A nanobody against a Hyphomicrobiales cold-shock protein

Target, a cold-shock DNA-binding family protein from Hyphomicrobiales: MNFFCVTITRNVRVCALEKNMTTGTVKWFNGQKGFGFIQPDDGGNDVFVHVSAVERAGLAGLAEGQKVNFELKTDKMRGKVSAENLSLA

Starting nanobody: QVQLVESGGGLVQPGGSLRLSCAASGSISNVALLGWYRQAPGEQRESVASMYDGGHLDYADSVKGRFTISRDNAKNTVALQMNSLKPEDTAVYYCHAVYLRGEDNDNYWGQGTQVTVSS

Backbone model:
Amino acid sequence: MNFFCVTITRNVRVCALEKNMTTGTVKWFNGQKGFGFIQPDDGGNDVFVHVSAVERAGLAGLAEGQKVNFELKTDKMRGKVSAENLSLA
Amino acid sequence: QVQLVESGGGLVQPGGSLRLSCAASGSISNVALLGWYRQAPGEQRESVASMYDGGHLDYADSVKGRFTISRDNAKNTVALQMNSLKPEDTAVYYCHAVYLRGEDNDNYWGQGTQVTVSS
């Protein structure tokens, strides 16, 4: 997680997170079951995505072959890896 | 908790064949994803073959037409038939299973089996 700060006025700074987004291709999605998988472009494991994350991005669903940007959410204790903060690429 | 154990790796000449098997300690009938991944020394682990819920298959471009993923739900096994093997297929091969859990998922990996393709 990187920060990027700019000074708006002499006394005010606004800091924004520089997002670490990954780009990938939707490999499979089932809107009825409510989940799918995204293959990152840089390789690595297929990433699980739940329909709730798709809906939060304002998308009606995902289609096989669709390019998306996303953040990788990892919980190694439970072996969880999922996609969040999706957008069309 | 599910345990995955791979077998069937070994040394083979270019053009040869191997069949990998992965035994699961639990049911694979309701998995979200069954797959085979591989990792060569110093490289990132990459997807080789995936079987999604409903039976949809996906293969890496480098293995299409040469590798076939299959499963046997009664035996709780996943197999990878590898034909026309090339030196670039040399890697440790991992069995992978993803189970749906509410809005989340549980991931399981095997310990890996070495495949070496060399003259």
């Amino acid at each position: 997680m990187n920060f990027f700060c700019v000074t708006i006025t002499r006394n005010v700074r606004v800091c924004a997170l520089e997002k670490n987004m990954t780009t990938g291709t939707v490999k499979w999605f089932n809107g009825q079951k409510g989940f799918g998988f995204i293959q990152p472009d840089d390789g690595g494991n297929d990433v699980f995505v739940h329909v709730s994350a798709v809906e939060r991005a304002g998308l009606a669903g995902l289609a096989e072959g669709q390019k998306v940007n996303f953040e990788l959410k990892t919980d190694k204790m439970r072996g969880k890896v999922s996609a969040e903060n999706l957008s069309l690429a | 908790q599910v345990q995955l154990v791979e077998s069937g790796g070994g040394l083979v000449q270019p053009g040869g064949s191997l069949r990998l098997s992965c035994a699961a300690s639990g049911s694979i009938s309701n998995v979200a994803l069954l797959g085979w991944y591989r990792q060569a020394p110093g490289e990132q682990r990459e997807s080789v073959a995936s079987m999604y819920d409903g039976g949809h298959l996906d293969y890496a471009d480098s293995v299409k037409g040469r590798f076939t993923i299959s499963r046997d739900n009664a035996k709780n096994t996943v197999a990878l038939q590898m034909n026309s093997l090339k030196p670039e297929d040399t890697a440790v091969y991992y069995c992978h299973a993803v189970y749906l859990r509410g809005e989340d998922n549980d991931n399981y990996w095997g310990q890996g089996t070495q495949v070496t393709v060399s003259s």

The site centres on the target's aromatic strand residues W28, F35, F37 and F48, with K27, K33, D46, H50, E64 and K80 around them. The nanobody covers it with all three binding loops (CDR1 to CDR3) and part of its framework. All structures and binding effects described here are computed, not measured.

Numbering runs sequentially along each chain and follows no antibody scheme. Swapped residues always belong to the binder, and the partners they touch to the target. Each mutant is built on and compared with the current lead, initially the starting nanobody.

Mutant 1. The swaps are R to Y at position 101 and D to E at 104, both in CDR3. R101 lies near the target's like-charged R78 and K80, and D104 forms a salt bridge with K80. Predicted verdict: a loss. Y101 finds no stable partner, while E104 pairs with both R78 and K80. The charges look better matched, so the contacts leave the loss unexplained.

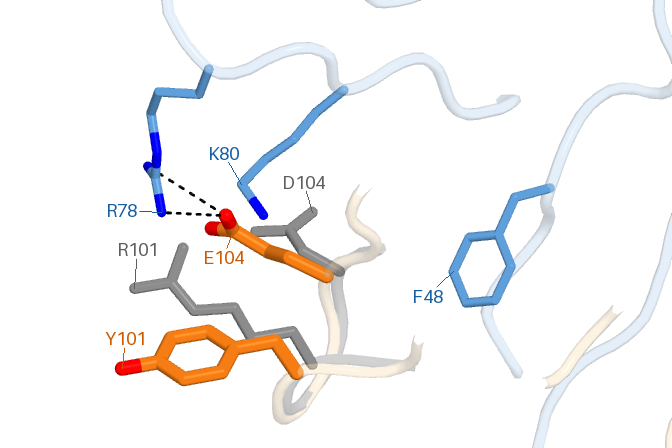
Swaps D to E at 104 and R to Y at 101, with old side chains gray, new ones orange, and target F48, R78 and K80 blue. In every panel, a dashed line is a polar contact in that particular model; the text goes by what most predictions agree on, which may be fewer bonds.

Mutant 2. CDR3 takes L to F at position 100 and G to R at 102. L100 rests against target F35 and F48, and G102 grazes H50. Predicted affinity falls sharply, and the complex cannot be modelled reliably. Both swaps add bulk, which may crowd the loop off the aromatic surface.

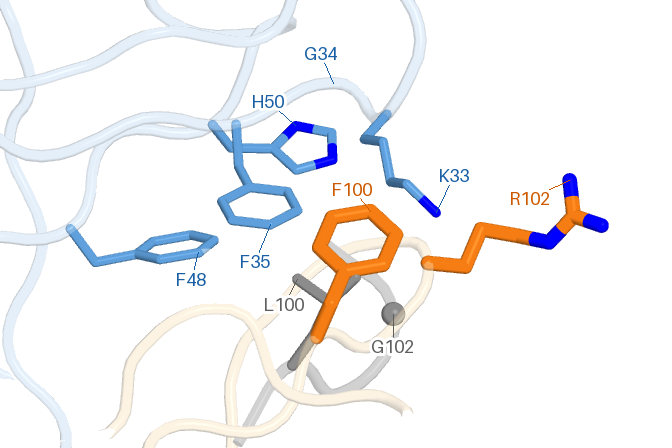
Swaps L to F at 100 and G to R at 102, with target F35, F48 and H50.

Mutant 3. D to N at position 58, in CDR2, accompanies R to K at 101. D58 pairs with target K27, and R101 sits near R78 and K80. Applied to the current lead, the swaps are predicted to be roughly neutral, and they are not kept. N58 only brushes K27, and K101 has no lasting contact. Either the salt bridge matters little or reduced repulsion offsets its loss.

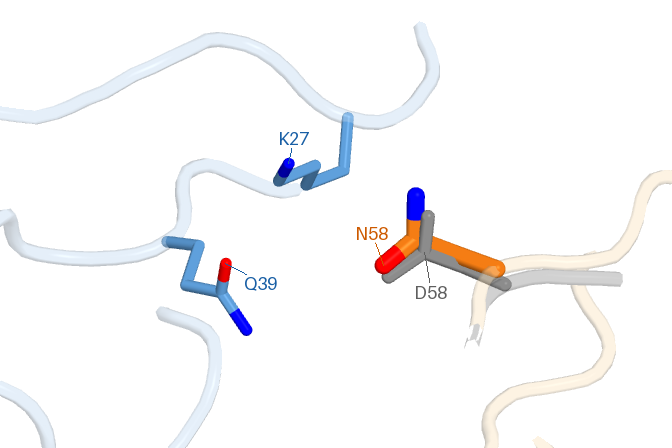
Swap D to N at 58, with target K27 and Q39.

Mutant 4. H to K at position 56 joins R to V at 101. H56, in CDR2, leans on target W28, while R101 still faces positive charges. The pair makes for a better predicted binder and becomes the current lead. K56 keeps the W28 contact and adds a salt bridge to E64. V101 holds no partner, and binder D104 loses its bridge to K80. The new ion pair, relief of repulsion, or both could be responsible.

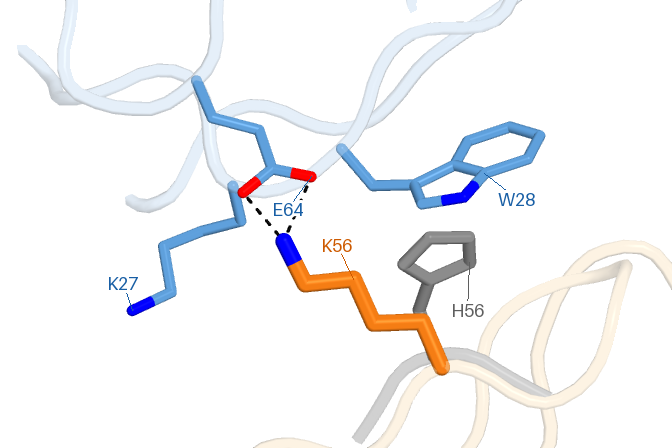
Swap H to K at 56, with target K27, W28 and E64.

Mutant 5. The swaps are S to A at position 50, Y to F at 52, E to D at 103 and N to Y at 105. In CDR2, S50 skims target D46, while Y52 hydrogen-bonds to it and lies against K27, W28 and F37. In CDR3, E103 touches H50, and N105 touches F48 and bonds to the V81 backbone. Predicted verdict: a large loss. No dependable binding mode emerges. Removing the hydrogen-bonding groups of Y52 and N105 is one plausible cause.

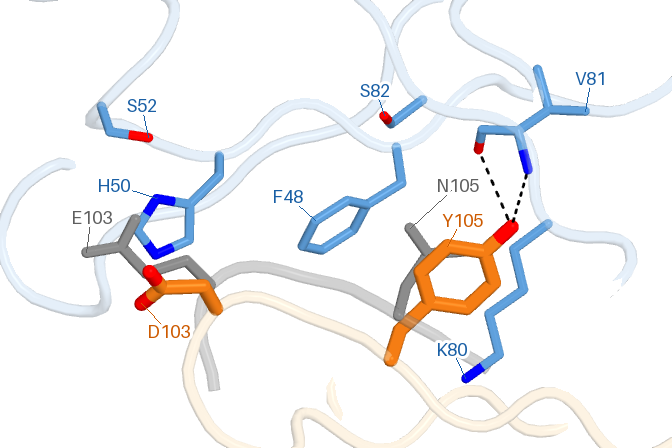
Swaps N to Y at 105 and E to D at 103, with target F48, H50 and V81.

Mutant 6. This mutant combines L to R at position 33, G to V at 55, L to P at 100 and N to P at 105. L33, in CDR1, touches target F37, and G55 has no regular partner. L100 covers F35 and F48, and N105 meets F48 and V81. Predicted affinity increases, and all four swaps carry forward. R33 keeps F37 and pairs with D46, V55 stays free, and both prolines retain the aromatic contacts. Binder D104 gains a salt bridge to K73 and a backbone hydrogen bond to K80. The prolines may stiffen CDR3 in a useful shape, though no swap is isolated.

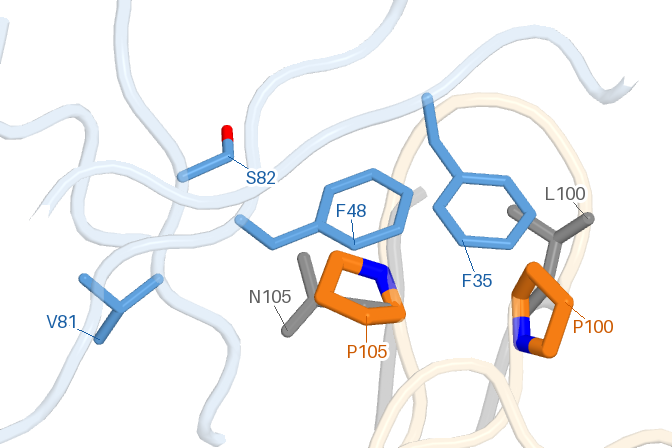
Swaps N to P at 105 and L to P at 100, with target F35, F48 and V81.

Mutant 7. The swaps are A to W at position 32, Y to F at 52, D to A at 58 and G to F at 102. A32, in CDR1, sits on target F35 and F37, Y52 bonds to D46, D58 pairs with K27, and G102 grazes H50. Together the swaps are predicted to strongly disfavor binding. The binder's placement becomes uncertain, perhaps because two large rings need room just as two polar links disappear.

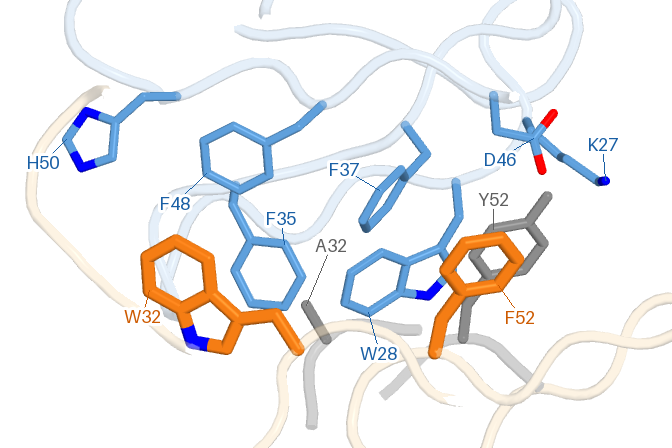
Swaps Y to F at 52 and A to W at 32, with target W28, F35, F37 and D46.

Mutant 8. K to Y at position 56 comes with D to N at 104. The old residues form salt bridges with target E64 and K73, respectively. The result is a worse predicted binder. Y56 touches W28 and hydrogen-bonds to E64, and N104 keeps the backbone bond to K80, but both bridges are gone. A neutral hydrogen bond may be a poor substitute for lysine's charge beside E64.

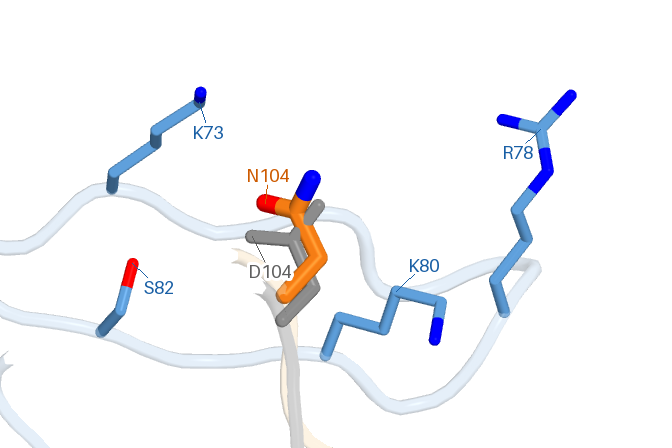
Swap D to N at 104, with target K73, R78 and K80.

Mutant 9. The swaps are D to E at position 58 and D to S at 106, in CDR3. D58 pairs with target K27, and D106 with K80. Predicted verdict: a loss. E58 preserves its bridge, S106 offers K80 only a hydrogen bond, and binder A32 picks up F48. The cost could lie in the lost charge or in glutamate's extra length and flexibility.

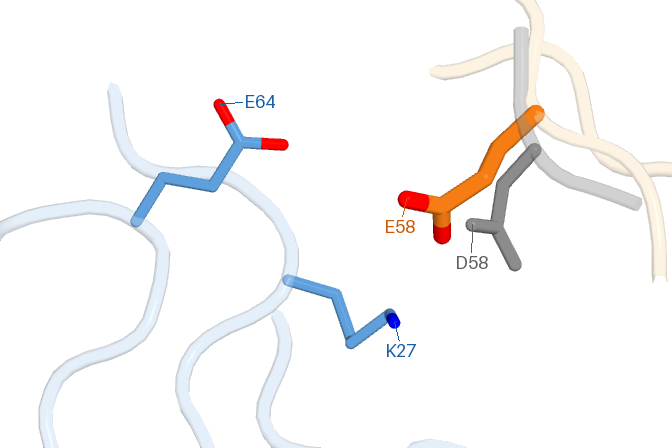
Swap D to E at 58, with target K27 and E64.

Mutant 10. R to P at position 33 accompanies K to R at 56. R33 engages target F37 and D46, and K56 engages W28 and E64. Computed affinity drops steeply, leaving no trustworthy model of the contacts. Proline may distort CDR1, although the bulkier arginine could also fit poorly.

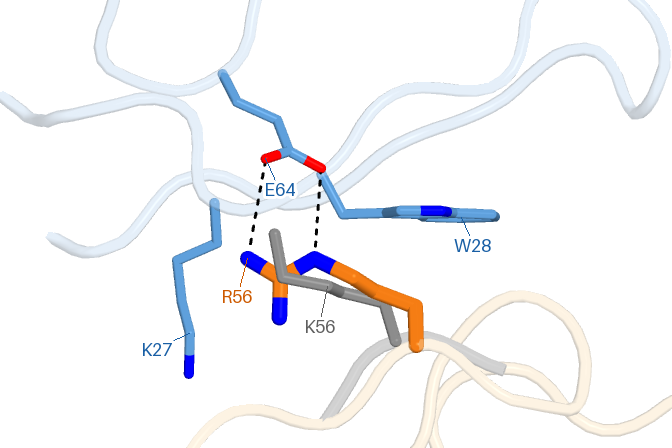
Swap K to R at 56, with target K27, W28 and E64.

Mutant 11. The swaps are A to F at position 32 and G to Q at 102. A32 nestles against target F35 and F37, and G102 just reaches H50. Applied to the current lead, the pair is expected to disfavor binding heavily. The model settles on no clear arrangement, suggesting that at least one of these positions lacks room for a large side chain.

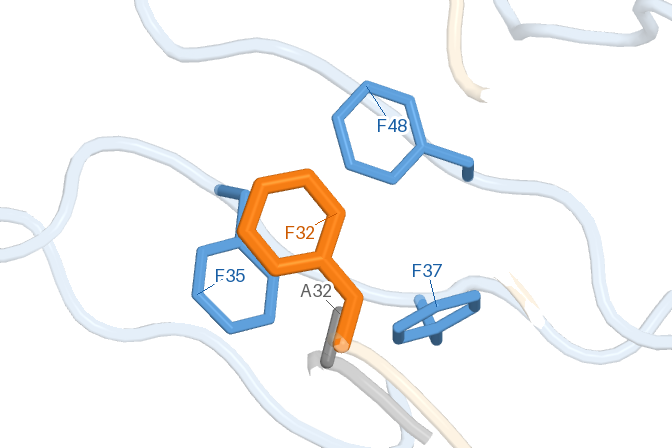
Swap A to F at 32, with target F35, F37 and F48.

Mutant 12. CDR2 takes Y to S at position 52 and D to N at 58. Y52 spans target K27, W28, F37 and D46, and D58 pairs with K27. This makes for a far worse predicted binder, with no reliable docking geometry. Because the same swap at 58 is tolerated in mutant 3, removal of the tyrosine is the likelier cause.

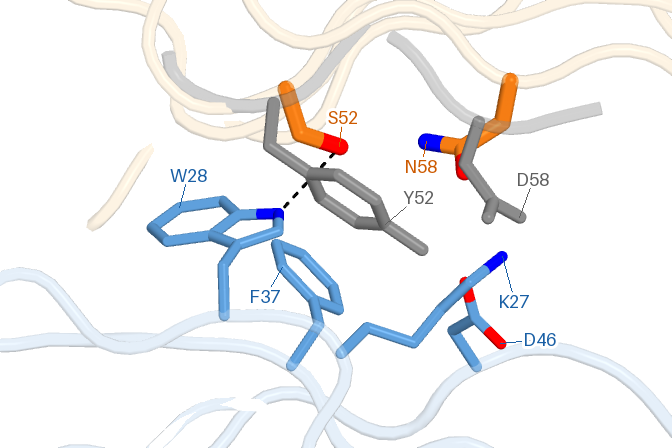
Swaps Y to S at 52 and D to N at 58, with target K27, W28, F37 and D46.

Mutant 13. R to Y at position 33 joins D to G at 104. R33 touches target F37 and pairs with D46, while D104 pairs with K73 and contacts K80. Predicted verdict: a gain, and this becomes the current lead. Y33 lies against F37, G104 keeps the backbone bond to K80, and binder D53 now reaches F35. Two salt bridges vanish, so ring packing or glycine's backbone freedom may outweigh them, since ion pairs must repay the cost of shedding water.

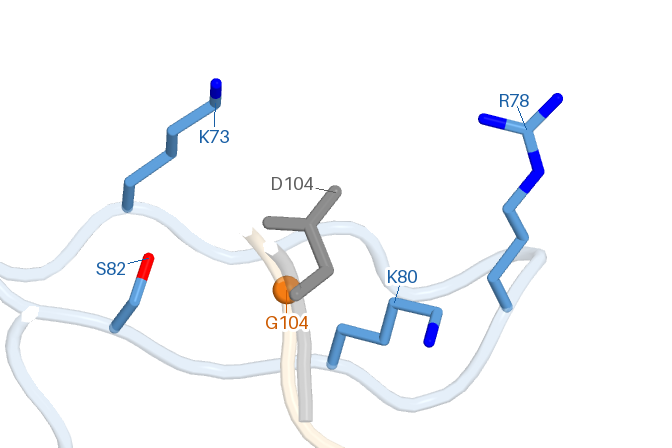
Swap D to G at 104, with target K73, R78 and K80.

Mutant 14. The swaps are Y to H at position 33, Y to D at 52, D to L at 53 and V to I at 55. Y33 touches target F37, and Y52 spans K27, W28, F37 and D46. D53 pairs with K33 beside W28 and F35, and V55 skims W28. Predicted affinity decreases greatly. H33 meets F37 and D46, L53 packs without the bridge, and I55 is unengaged. D52 pairs with K27 but sits near the like-charged D46, and binder K56 and D58 lose their bridges. An acid at 52 plausibly upsets the CDR2 charge network.

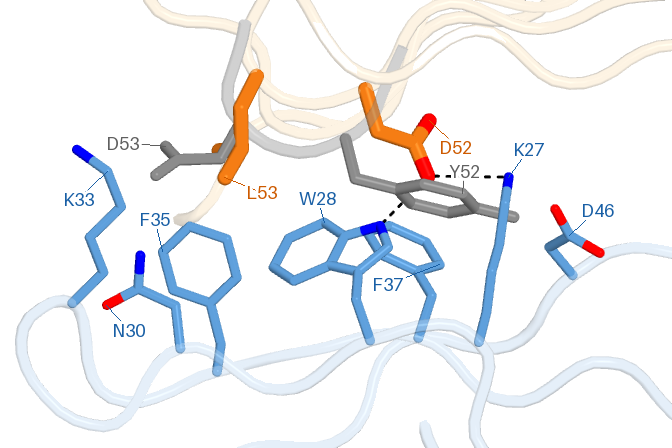
Swaps Y to D at 52 and D to L at 53, with target K27, W28, K33 and D46.

Mutant 15. This mutant carries A to M at position 32, P to A at 100, P to Q at 105 and N to R at 107. A32 and the prolines together cover target F35, F37 and F48, while N107 brushes G79 and V81. The set strongly disfavors binding in the model. M32 and Q105 keep their aromatic partners, and Q105 and R107 add hydrogen bonds, but A100 disengages. Binder E103 loses its links to the target's helix residues S52 and R56, which suggests that CDR3 shifts unfavorably.

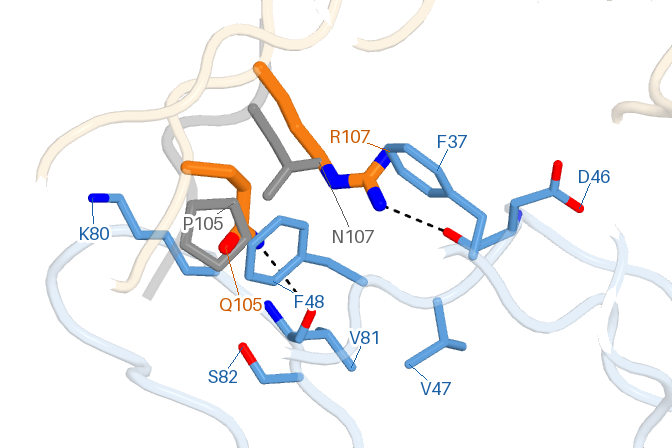
Swaps P to Q at 105 and N to R at 107, with target D46, F48, K80 and V81.

Mutant 16. K to N at position 56 comes with P to M at 100. K56 touches target W28 and pairs with E64, and P100 rests on F35 and F48. The outcome is a much poorer predicted binder. N56 hydrogen-bonds to W28 but gives up E64. M100 keeps both rings, yet binder E103 loses its bridge to target R56 and G104 its bond to K80. Lost charge pairing and a displaced loop may both contribute.

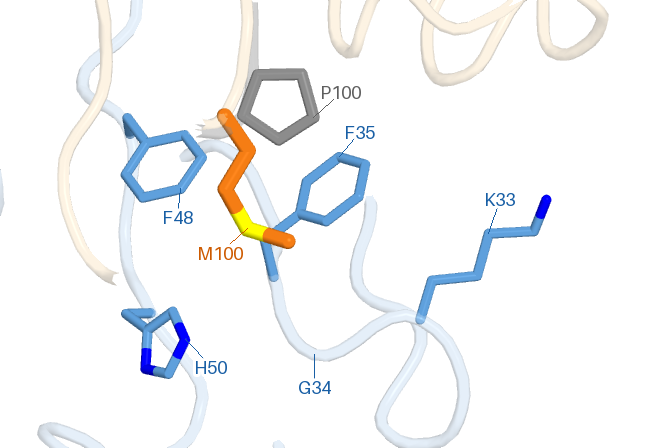
Swap P to M at 100, with target F35, F48 and H50.

Mutant 17. The swaps are D to M at position 53 and E to N at 103. D53 pairs with target K33, while E103 touches H50, bonds to S52 and pairs with R56. Predicted verdict: a large loss. M53 still lies against W28, K33 and F35, but N103 holds nothing consistently. Packing alone apparently cannot replace the polar links of these two acids.

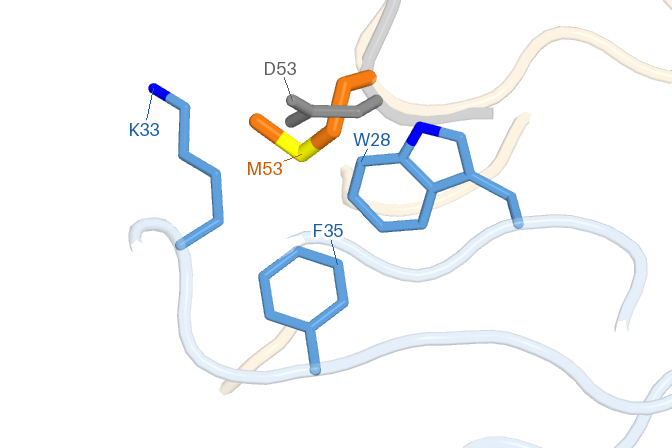
Swap D to M at 53, with target W28, K33 and F35.

Mutant 18. CDR3 takes V to A at position 98, P to A at 100, P to S at 105 and D to S at 106. V98 touches target F37, the prolines cover F35 and F48, and D106 pairs with K80. Predicted affinity is about maintained, and the current lead stays. The smaller residues keep the aromatic contacts, and S105 hydrogen-bonds to the V81 backbone. That may compensate for the lost links from binder positions 104 and 106 to K80.

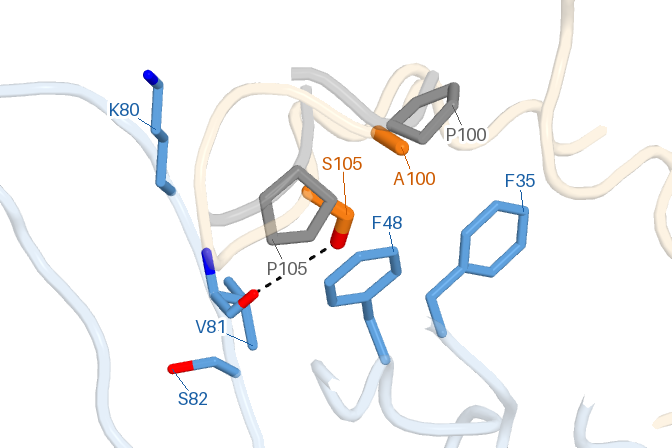
Swaps P to S at 105 and P to A at 100, with target F35, F48 and V81.

Mutant 19. V to I at position 98 accompanies P to W at 105. V98 rests on target F37, and P105 on F48. Applied to the current lead, the pair is predicted to disfavor binding severely. I98 keeps F37, and W105 spreads over V47, F48, V81 and S82. However, binder P100 loses F35 and G104 its bond to K80, so the added bulk probably pries part of CDR3 away.

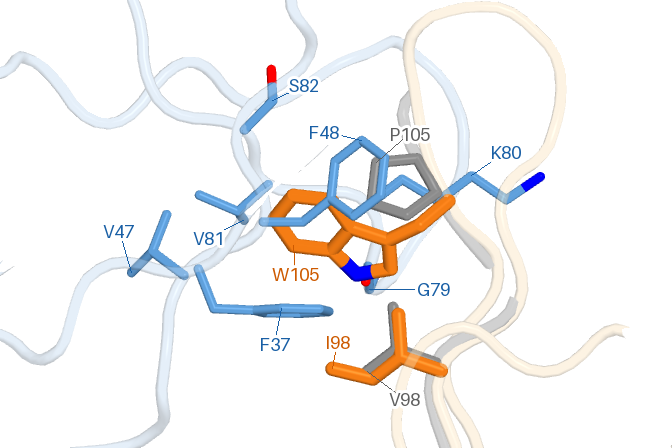
Swaps P to W at 105 and V to I at 98, with target F37, V47, F48, V81 and S82.

The best design is mutant 13, predicted to bind far better than the starting nanobody: QVQLVESGGGLVQPGGSLRLSCAASGSISNVAYLGWYRQAPGEQRESVASMYDGVKLDYADSVKGRFTISRDNAKNTVALQMNSLKPEDTAVYYCHAVYPVGEGPDNYWGQGTQVTVSS

Its interface is modelled with confidence, and it differs from the start by carrying Y33, V55, K56, P100, V101, G104 and P105.

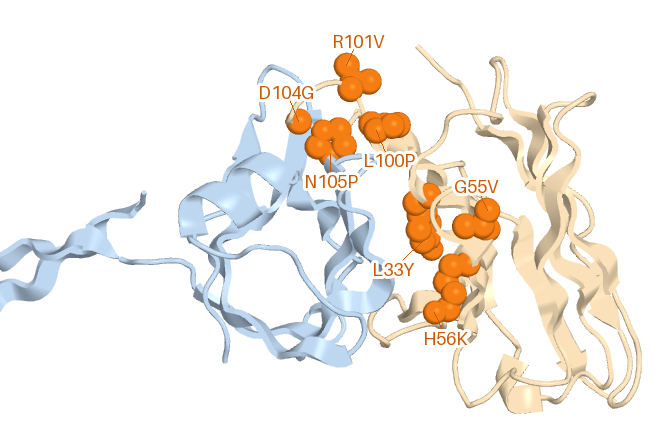
The final complex, with the target pale blue, the binder pale orange, and side chains that differ from the start as orange spheres.

The predictions favor a binder that covers the target's F35, F37 and F48 with compact side chains: A32, V98, P100 and P105, with Y33 alongside. Alanine at 98 and 100 and serine at 105 are tolerated in combination, so modest size seems to matter more than proline itself. Binder Y52 supplies both a ring for target W28 and F37 and a hydroxyl for D46, and every mutant replacing it fares far worse in the model.

Around this core, the predictions favor an acid at binder position 53 for target K33, lysine at 56 for target E64, and glutamate at 103 for target S52 and R56. The salt bridges from binder positions 33, 58, 104 and 106 look more negotiable, and a neutral residue at 101 avoids placing positive charge near target R78 and K80. The swaps to avoid are those that enlarge A32 or G102, put aromatic or long side chains at 100 or 105, or remove Y52. Because every mutant carries several swaps, these preferences are inferences from recurring patterns.